Substitutions in a minibinder against a MarR family regulator

The target was a MarR family transcriptional regulator from Burkholderiales.

Target sequence: MDTSHAKKNPVRQGVLDDVVGYHVARARVTTQAMFLRHVGQPLELRPVDYSLLMLLDANTRLTPKQLAQALALSAPNLTIMLDRMQERGLIERIRSETDRRSQHVLLSSAGRALTDQALARTPAMEADLDGALSRAERAMLIELLDKVARHQVGAAD

Starting binder sequence: MNVFEELKELLPNWSDELVEDYARDEFDFFNSVYGGSKKSADLSKEELIAAIDEMHPFLKEIIKRAR

Here is the predicted structure of the unmutated complex.
């Protein structure tokens, strides 16, 4: 914790200095701002819209259930998001021939084009952190966050 | 200026609908982390704006840093 410039900061964090979840929430403020500045604002994409496009790029097509699980969204919220993205002409829904209640979601040609633009802006977005992190520190942070994300609570004892 | 107007200033090319959708996402995320009982889907736009201005300075800080 750097307190040199913050000698006028009256708020002590106490035990929160050692709480991983507290630091994740604070770091998210910065990464959200980075996203809006580099990708969201110029391309009219929310972070969750960006994540949807990247998932469809990586997987070609996915079911709404797979998308909801990957994006950690409720089924109603996913439905609203898919409706909006389809209205923008960015995705297509095709009905499964084996289960007529399920759909596959895929990028439209316009969605592919927007995805390519978002991918092109991603390196500059991530480079925003170069002022705070070395290359090695950035790689380690990603690795550690991924390990935490995959951890099954209570499994390892 | 309320948080919704600040978002529109930051994101001038975004439709009002997209700005509102983003504000609802951030409200729900904040409440999921900090234990709020309200869901954005249960709030009118006016109620959302008031709730965000009073309860969730988190979004104001995102806006500040994105400038």

All structures and binding effects described here came from computation, not measurement.

1. The first trial made Leu11Gln and Ala66Met in the starting binder, the initial parent. Leu11, in a loop, lay against target Gln41, and Ala66, in helix 4, against target Ala33. Modelled in complex, the variant was seemingly a weaker binder. Gln11 kept its contact and Met66 added target Leu36, but three others disappeared: binder Trp14 with target Arg46, binder Glu61 with target Val29, and the backbone hydrogen bond of binder Arg67 to target Arg37. The substitutions may have shifted how the binder sat.

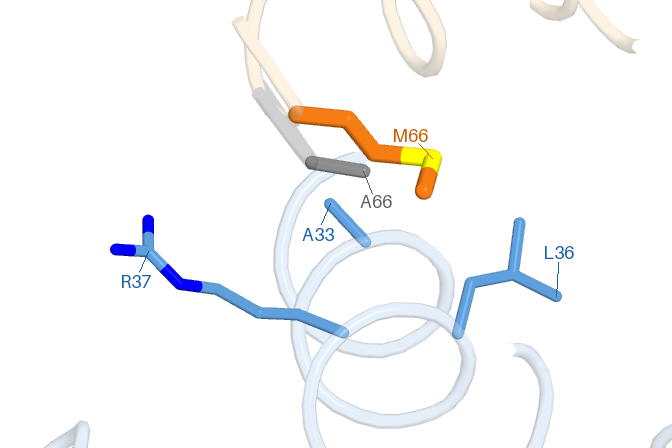
Ala66Met near target Ala33, Leu36 and Arg37, with the old side chain gray, the new one orange and target residues blue. Throughout, dashed lines are the polar contacts of just the one model drawn; the description keeps to bonds found in a majority of the models.

2. Leu10Val was paired with Arg65Leu. Leu10, in helix 1, made a backbone hydrogen bond to target Gln41, while Arg65, in helix 4, touched target Val29 and hydrogen-bonded to Thr30. The computed verdict was essentially unchanged binding, and the parent stayed. Val10 only grazed target Gln41, and Leu65 settled against target Ala33. The new nonpolar contact may have offset the lost hydrogen bonds.

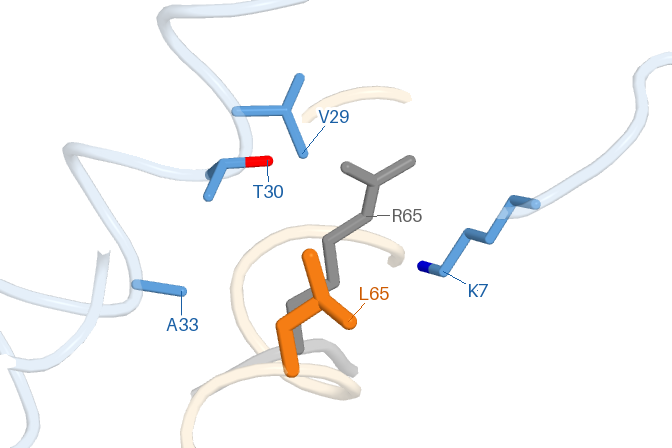
Arg65Leu beside target Val29, Thr30 and Ala33.

3. Tyr22His and Ile62His put histidines into helices 2 and 4. Tyr22 had hydrogen-bonded to target Gln32 and rested on Leu36, Arg46 and Pro47; Ile62 had covered target Val29, Gln32 and Ala33. The predicted consequence for complex formation was a loss. His22 no longer reached target Gln32 or Leu36, and His62 gave up target Ala33. Histidine, shorter than tyrosine and more polar than isoleucine, probably covered this largely nonpolar surface less well.

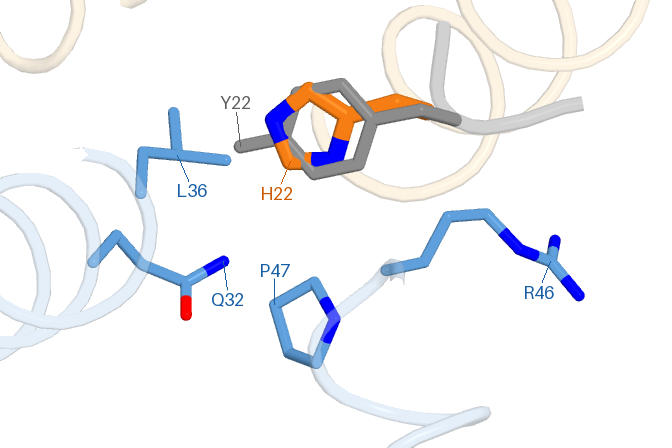
Tyr22His among target Gln32, Leu36, Arg46 and Pro47.

4. This trial combined Glu26Trp, Phe29Ile and Arg65Glu. In helix 2, Glu26 formed a salt bridge with target Arg28 and Phe29 leaned on the same arginine; Arg65 met target Val29 and Thr30. Binding worsened in the model. Ile29 still touched target Arg28, but Trp26 lost the salt bridge and Glu65 merely brushed target Ala33 and Arg37. These losses apparently outweighed new contacts from binder Asn13 to target Glu44 and binder Ala66 to target Leu36.

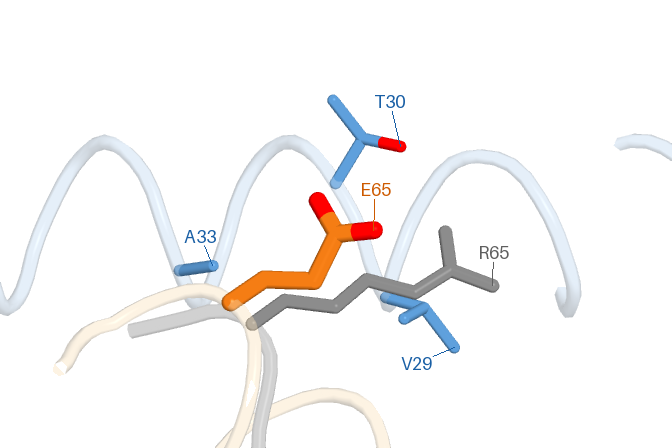
Arg65Glu with target Val29, Thr30 and Ala33.

5. Leu10Phe, Glu17Asp, Tyr22His and Phe58Pro came together. Leu10 and Tyr22 had the contacts already described, Glu17 in helix 2 formed a salt bridge with target Arg84, and Phe58 in helix 4 touched target Val29. The variant was predicted to lose affinity. Phe10 reached target Leu36 and Gln41, but the shorter Asp17 lost the salt bridge, His22 again missed target Gln32 and Leu36, and Pro58 scarcely met target Val29. Reduced reach at several positions was a plausible cause.

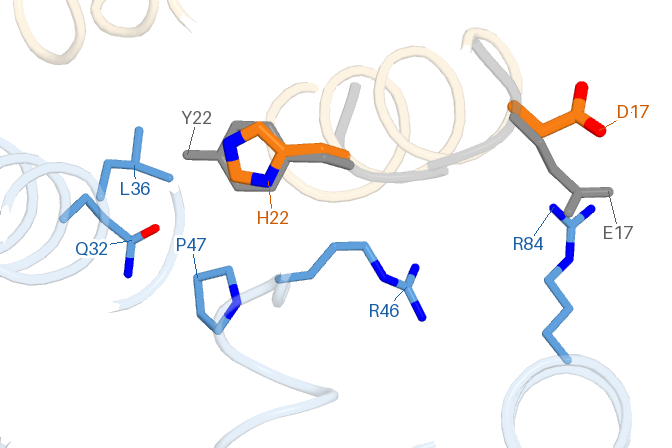
Tyr22His and Glu17Asp near target Gln32, Leu36, Arg46 and Arg84.

6. Glu17Lys and Arg65Leu replaced, respectively, a salt-bridge partner of target Arg84 and the arginine touching target Val29 and Thr30. The modelled variant seemed no different as a binder, so the parent was retained. Lys17 stayed against target Arg84 despite their like charges, and Leu65 again met target Ala33. Either the salt bridge mattered little or the leucine compensated for its loss.

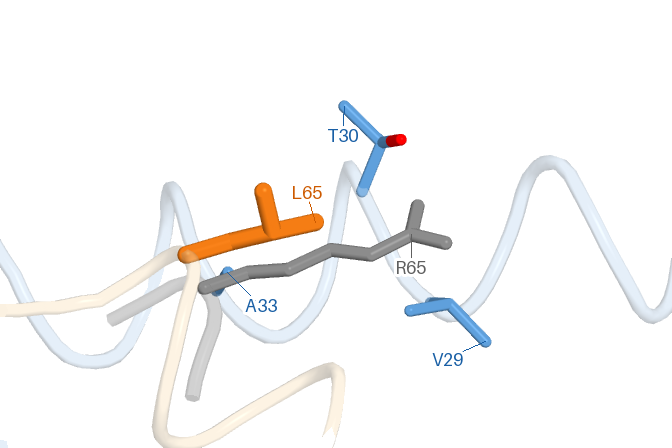
Arg65Leu alongside target Val29, Thr30 and Ala33.

7. Phe29Tyr was tried with Ser40Ala. Phe29 lay against target Arg28, whereas Ser40, in a loop, had no lasting contact with the target. The verdict from the model was improved binding, and this variant became the parent. Tyr29 kept the contact with target Arg28 and Ala40 stayed out of the interface, so the contacts did not explain the gain. A hydroxyl-bearing ring might suit a charged neighbour, but neither substitution was tested alone.

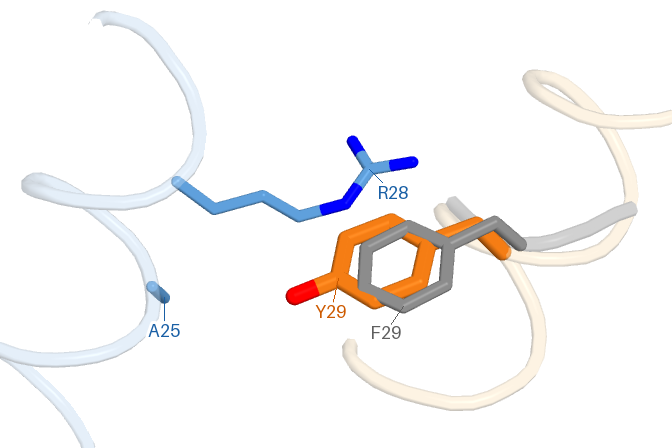
Phe29Tyr next to target Ala25 and Arg28.

8. The next substitutions were Asn31Gln in helix 2, His56Asn in a loop, and Phe58Asp and Lys64Arg in helix 4. Of the old residues only Phe58 reached the target, grazing its Val29 in this parent. The computed effect on complex formation was a gain, and all four were carried forward. Asp58 sat against target Val29, while the other three made no persistent contact. Aspartate often stabilizes the start of a helix and may have done so here, although its share of the gain was unknown.

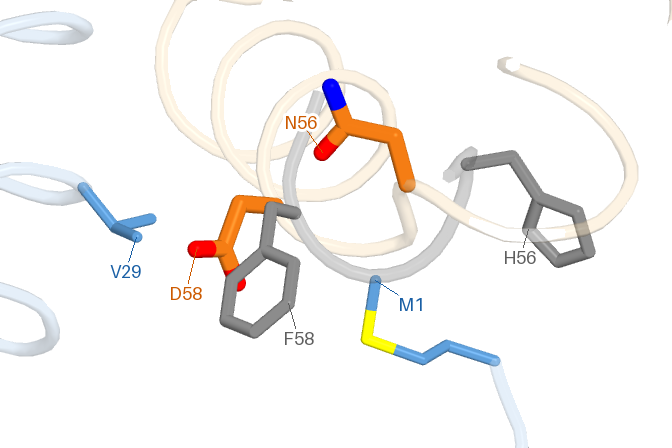
Phe58Asp and His56Asn with target Met1 and Val29.

9. Trp14Gln and Tyr29Gln exchanged two aromatic residues for amides. From its loop, Trp14 spanned target Leu36, Gly40, Gln41, Glu44, Leu45 and Arg46, with hydrogen bonds to the target backbone at Gly40 and Gln41. Tyr29 rested on target Arg28. Predicted binding worsened sharply. The binder could not be placed reliably, leaving no new contacts to read. Glutamine can donate hydrogen bonds but lacks the broad face of an indole, which made the loss of Trp14 the likelier cause.

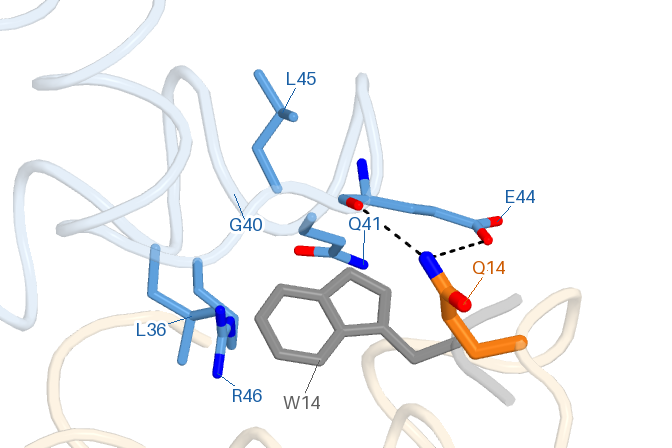
Trp14Gln with target Leu36, Gly40, Gln41, Glu44, Leu45 and Arg46.

10. Leu18Tyr and Ala66Leu enlarged two side chains. Leu18, in helix 2, had lain against target Glu44 and Arg46, and Ala66 against target Ala33. The variant was expected to lose much of the parent's affinity. Tyr18 kept target Glu44 and hydrogen-bonded to target Arg88 but left Arg46, while Leu66 traded target Ala33 for Leu36 and Arg37. The added bulk may have disturbed a close fit in ways that new hydrogen bonding could not repay.

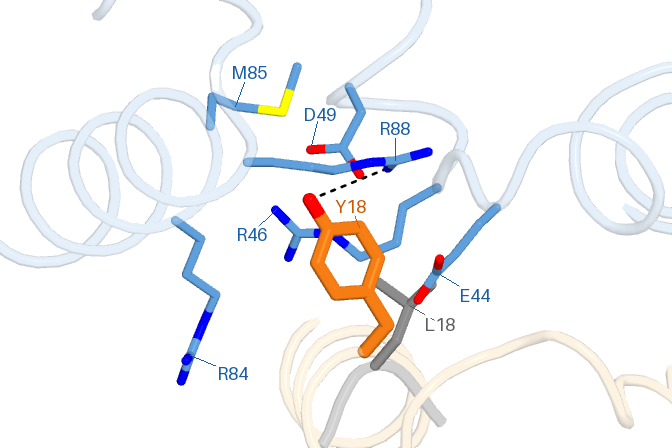
Leu18Tyr among target Glu44, Arg46, Arg84 and Arg88.

11. Leu11Val, Asn13Lys and Arg67Tyr all fell in loops. Leu11 touched target Gln41, Asn13 hydrogen-bonded to both the backbone and side chain of that glutamine, and Arg67 bonded through its own backbone to target Arg37. In the modelled complex, the variant appeared a far weaker binder. Val11 and Tyr67 preserved their contacts, but Lys13 moved to target Glu44, and binder Trp14 lost its bond to the target Gln41 backbone. Disruption around that glutamine was the likely reason, even though binder Leu10 regained a backbone bond to it.

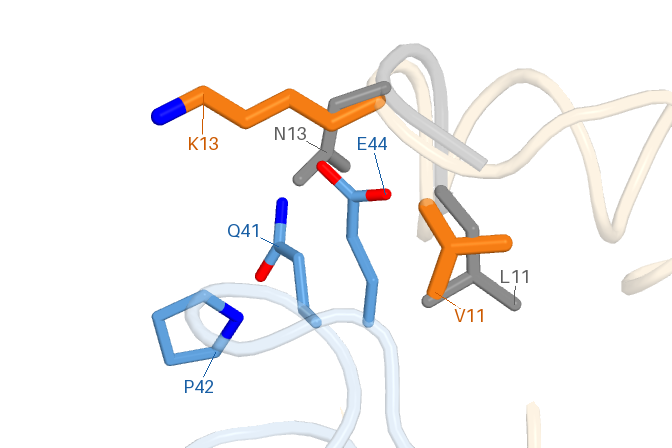
Asn13Lys and Leu11Val beside target Gln41, Pro42 and Glu44.

12. This trial made Trp14Arg, Glu17Gln and Tyr29Asp. Trp14 filled the target site around Gly40 and Leu45, Glu17 paired with target Arg84, and Tyr29 touched target Arg28. The predicted verdict was greatly reduced binding. No dependable bound arrangement emerged. As in trial 9, both aromatic rings had gone, suggesting that polar replacements could not supply their packing; an arginine at position 14 might also have been repelled by target Arg46.

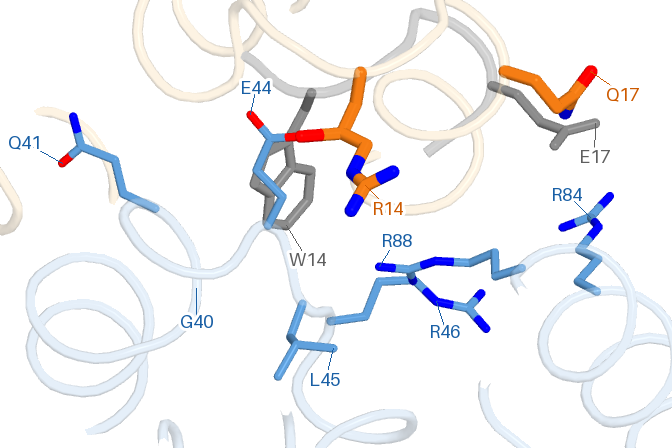
Trp14Arg and Glu17Gln with target Gly40, Glu44, Arg46 and Arg84.

13. Asp21Asn and Tyr22Ser changed neighbours in helix 2. Asp21 lay against target Arg46 and Arg84, forming a salt bridge with the latter, and Tyr22 covered target Leu36, Arg46 and Pro47. The consequence for modelled complex formation was a large loss. The binder's position was too uncertain to assign contacts. Removing a negative charge beside two arginines together with a large ring probably undermined the centre of the interface, though the two effects could not be separated.

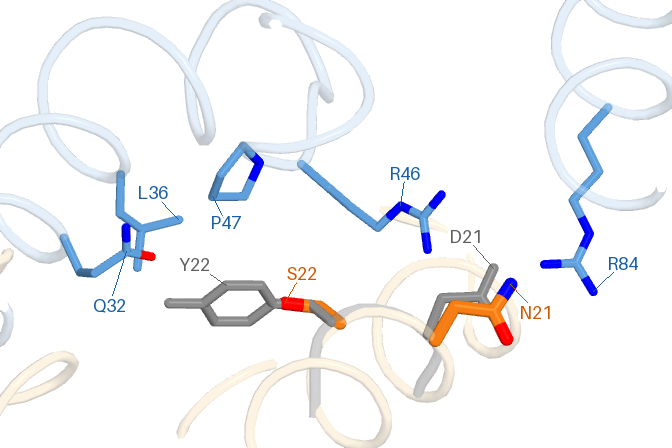
Tyr22Ser and Asp21Asn with target Leu36, Arg46, Pro47 and Arg84.

14. Leu18Gln accompanied two reversions, Tyr29Phe and Asp58Phe. Leu18 had touched target Glu44 and Arg46, Tyr29 target Arg28, and Asp58 target Val29. Computed binding worsened greatly. Both phenylalanines kept their partners and added target Ala25, but Gln18 only skimmed target Glu44 and Arg88, and binder Asn13 lost a hydrogen bond to target Gln41. Lost leucine packing probably contributed, as might the reversal of substitutions from trials 7 and 8.

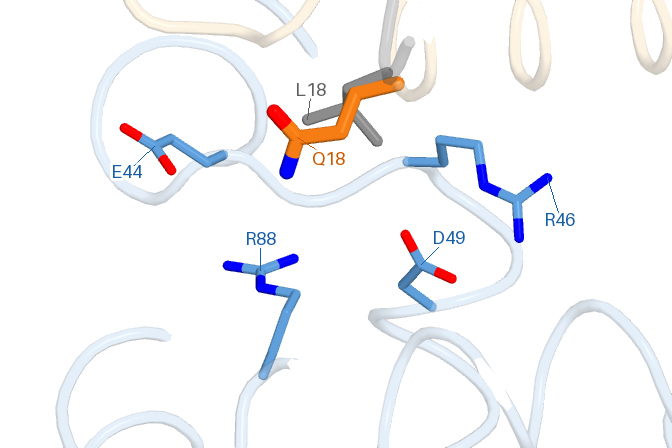
Leu18Gln near target Glu44, Arg46, Asp49 and Arg88.

15. Asn13Lys, Leu18Arg and Tyr29Phe were combined. Asn13 had bonded to target Gln41, Leu18 had rested on target Glu44 and Arg46, and Tyr29 on target Arg28. The variant was predicted to lose a great deal of affinity. Arg18 gained a salt bridge and a hydrogen bond to target Glu44, but left target Arg46 and approached the like-charged Arg88. Lys13 again abandoned target Gln41. Every replacement of Leu18 had lost target Arg46, suggesting that this packing mattered more than added polar bonds, although none was tested alone.

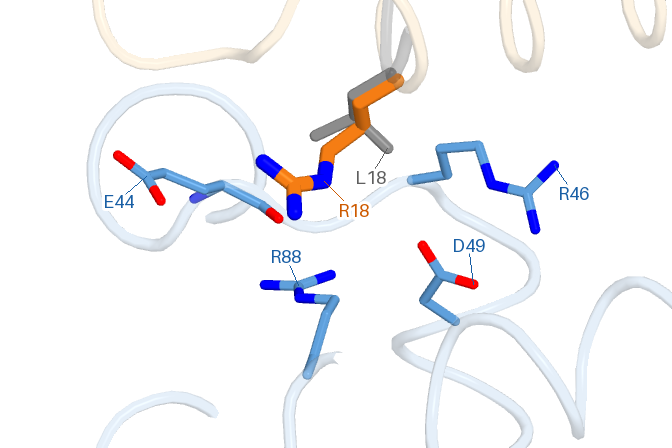
Leu18Arg among target Glu44, Arg46, Asp49 and Arg88.

16. Ala51Ser and Met55Asn, in helix 3, were made with Arg65Leu. Neither Ala51 nor Met55 contacted the target consistently, while Arg65 still touched target Val29 and hydrogen-bonded to Thr30. Modelled with the target, the variant was seemingly a stronger binder, and it became the parent. Leu65 lay against target Ala33, and Ser51 and Asn55 stayed outside the interface. Arg65Leu had made the same contact without a net gain in trials 2 and 6, so the accompanying substitutions or the changed parent probably mattered. The contacts did not settle which.

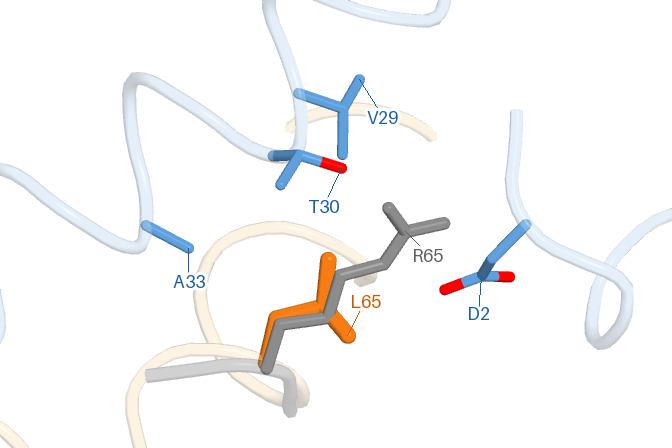
Arg65Leu with target Asp2, Val29, Thr30 and Ala33.

The best design overall came from trial 16 and was predicted to bind far better than the starting binder. It carried Phe29Tyr and Ser40Ala from trial 7; Asn31Gln, His56Asn, Phe58Asp and Lys64Arg from trial 8; and Ala51Ser, Met55Asn and Arg65Leu from trial 16.

Final binder sequence: MNVFEELKELLPNWSDELVEDYARDEFDYFQSVYGGSKKAADLSKEELIASIDENNPDLKEIIRLAR

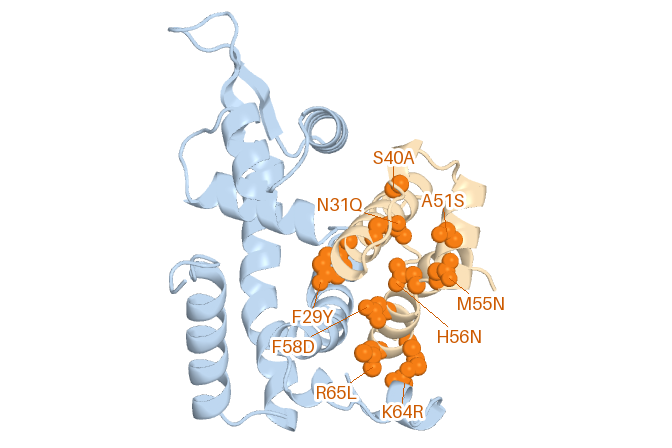
The whole final complex, with the target pale blue, the binder pale orange and side chains that differ from the start as orange spheres.

The predictions favored a binder that kept its central packing: Trp14 spread over the target surface around Gly40 and Leu45, Leu18 against target Glu44 and Arg46, and Tyr22 over target Leu36, Arg46 and Pro47. Around these, they favored an amide at position 13 bonding to target Gln41, and acidic residues facing the target's arginines, with binder Asp21, Asp25 and Glu26 paired to target Arg84, Arg46 and Arg28 respectively. The charge of binder Glu17 seemed more dispensable. The preferred designs also placed Tyr29 on target Arg28, Asp58 by target Val29, and nonpolar Ile62 and small Ala66 on target Ala33, where Leu65 fitted too.

The predictions disfavored combinations that replaced the rings at binder positions 14 or 22, put lysine at 13, made 18 larger or polar, enlarged 66, or removed the acids at 21 or 26. Extra contacts did not ensure better predicted binding. Every predicted gain came from substitutions at the edge of the interface and beyond it, with the central residues left intact.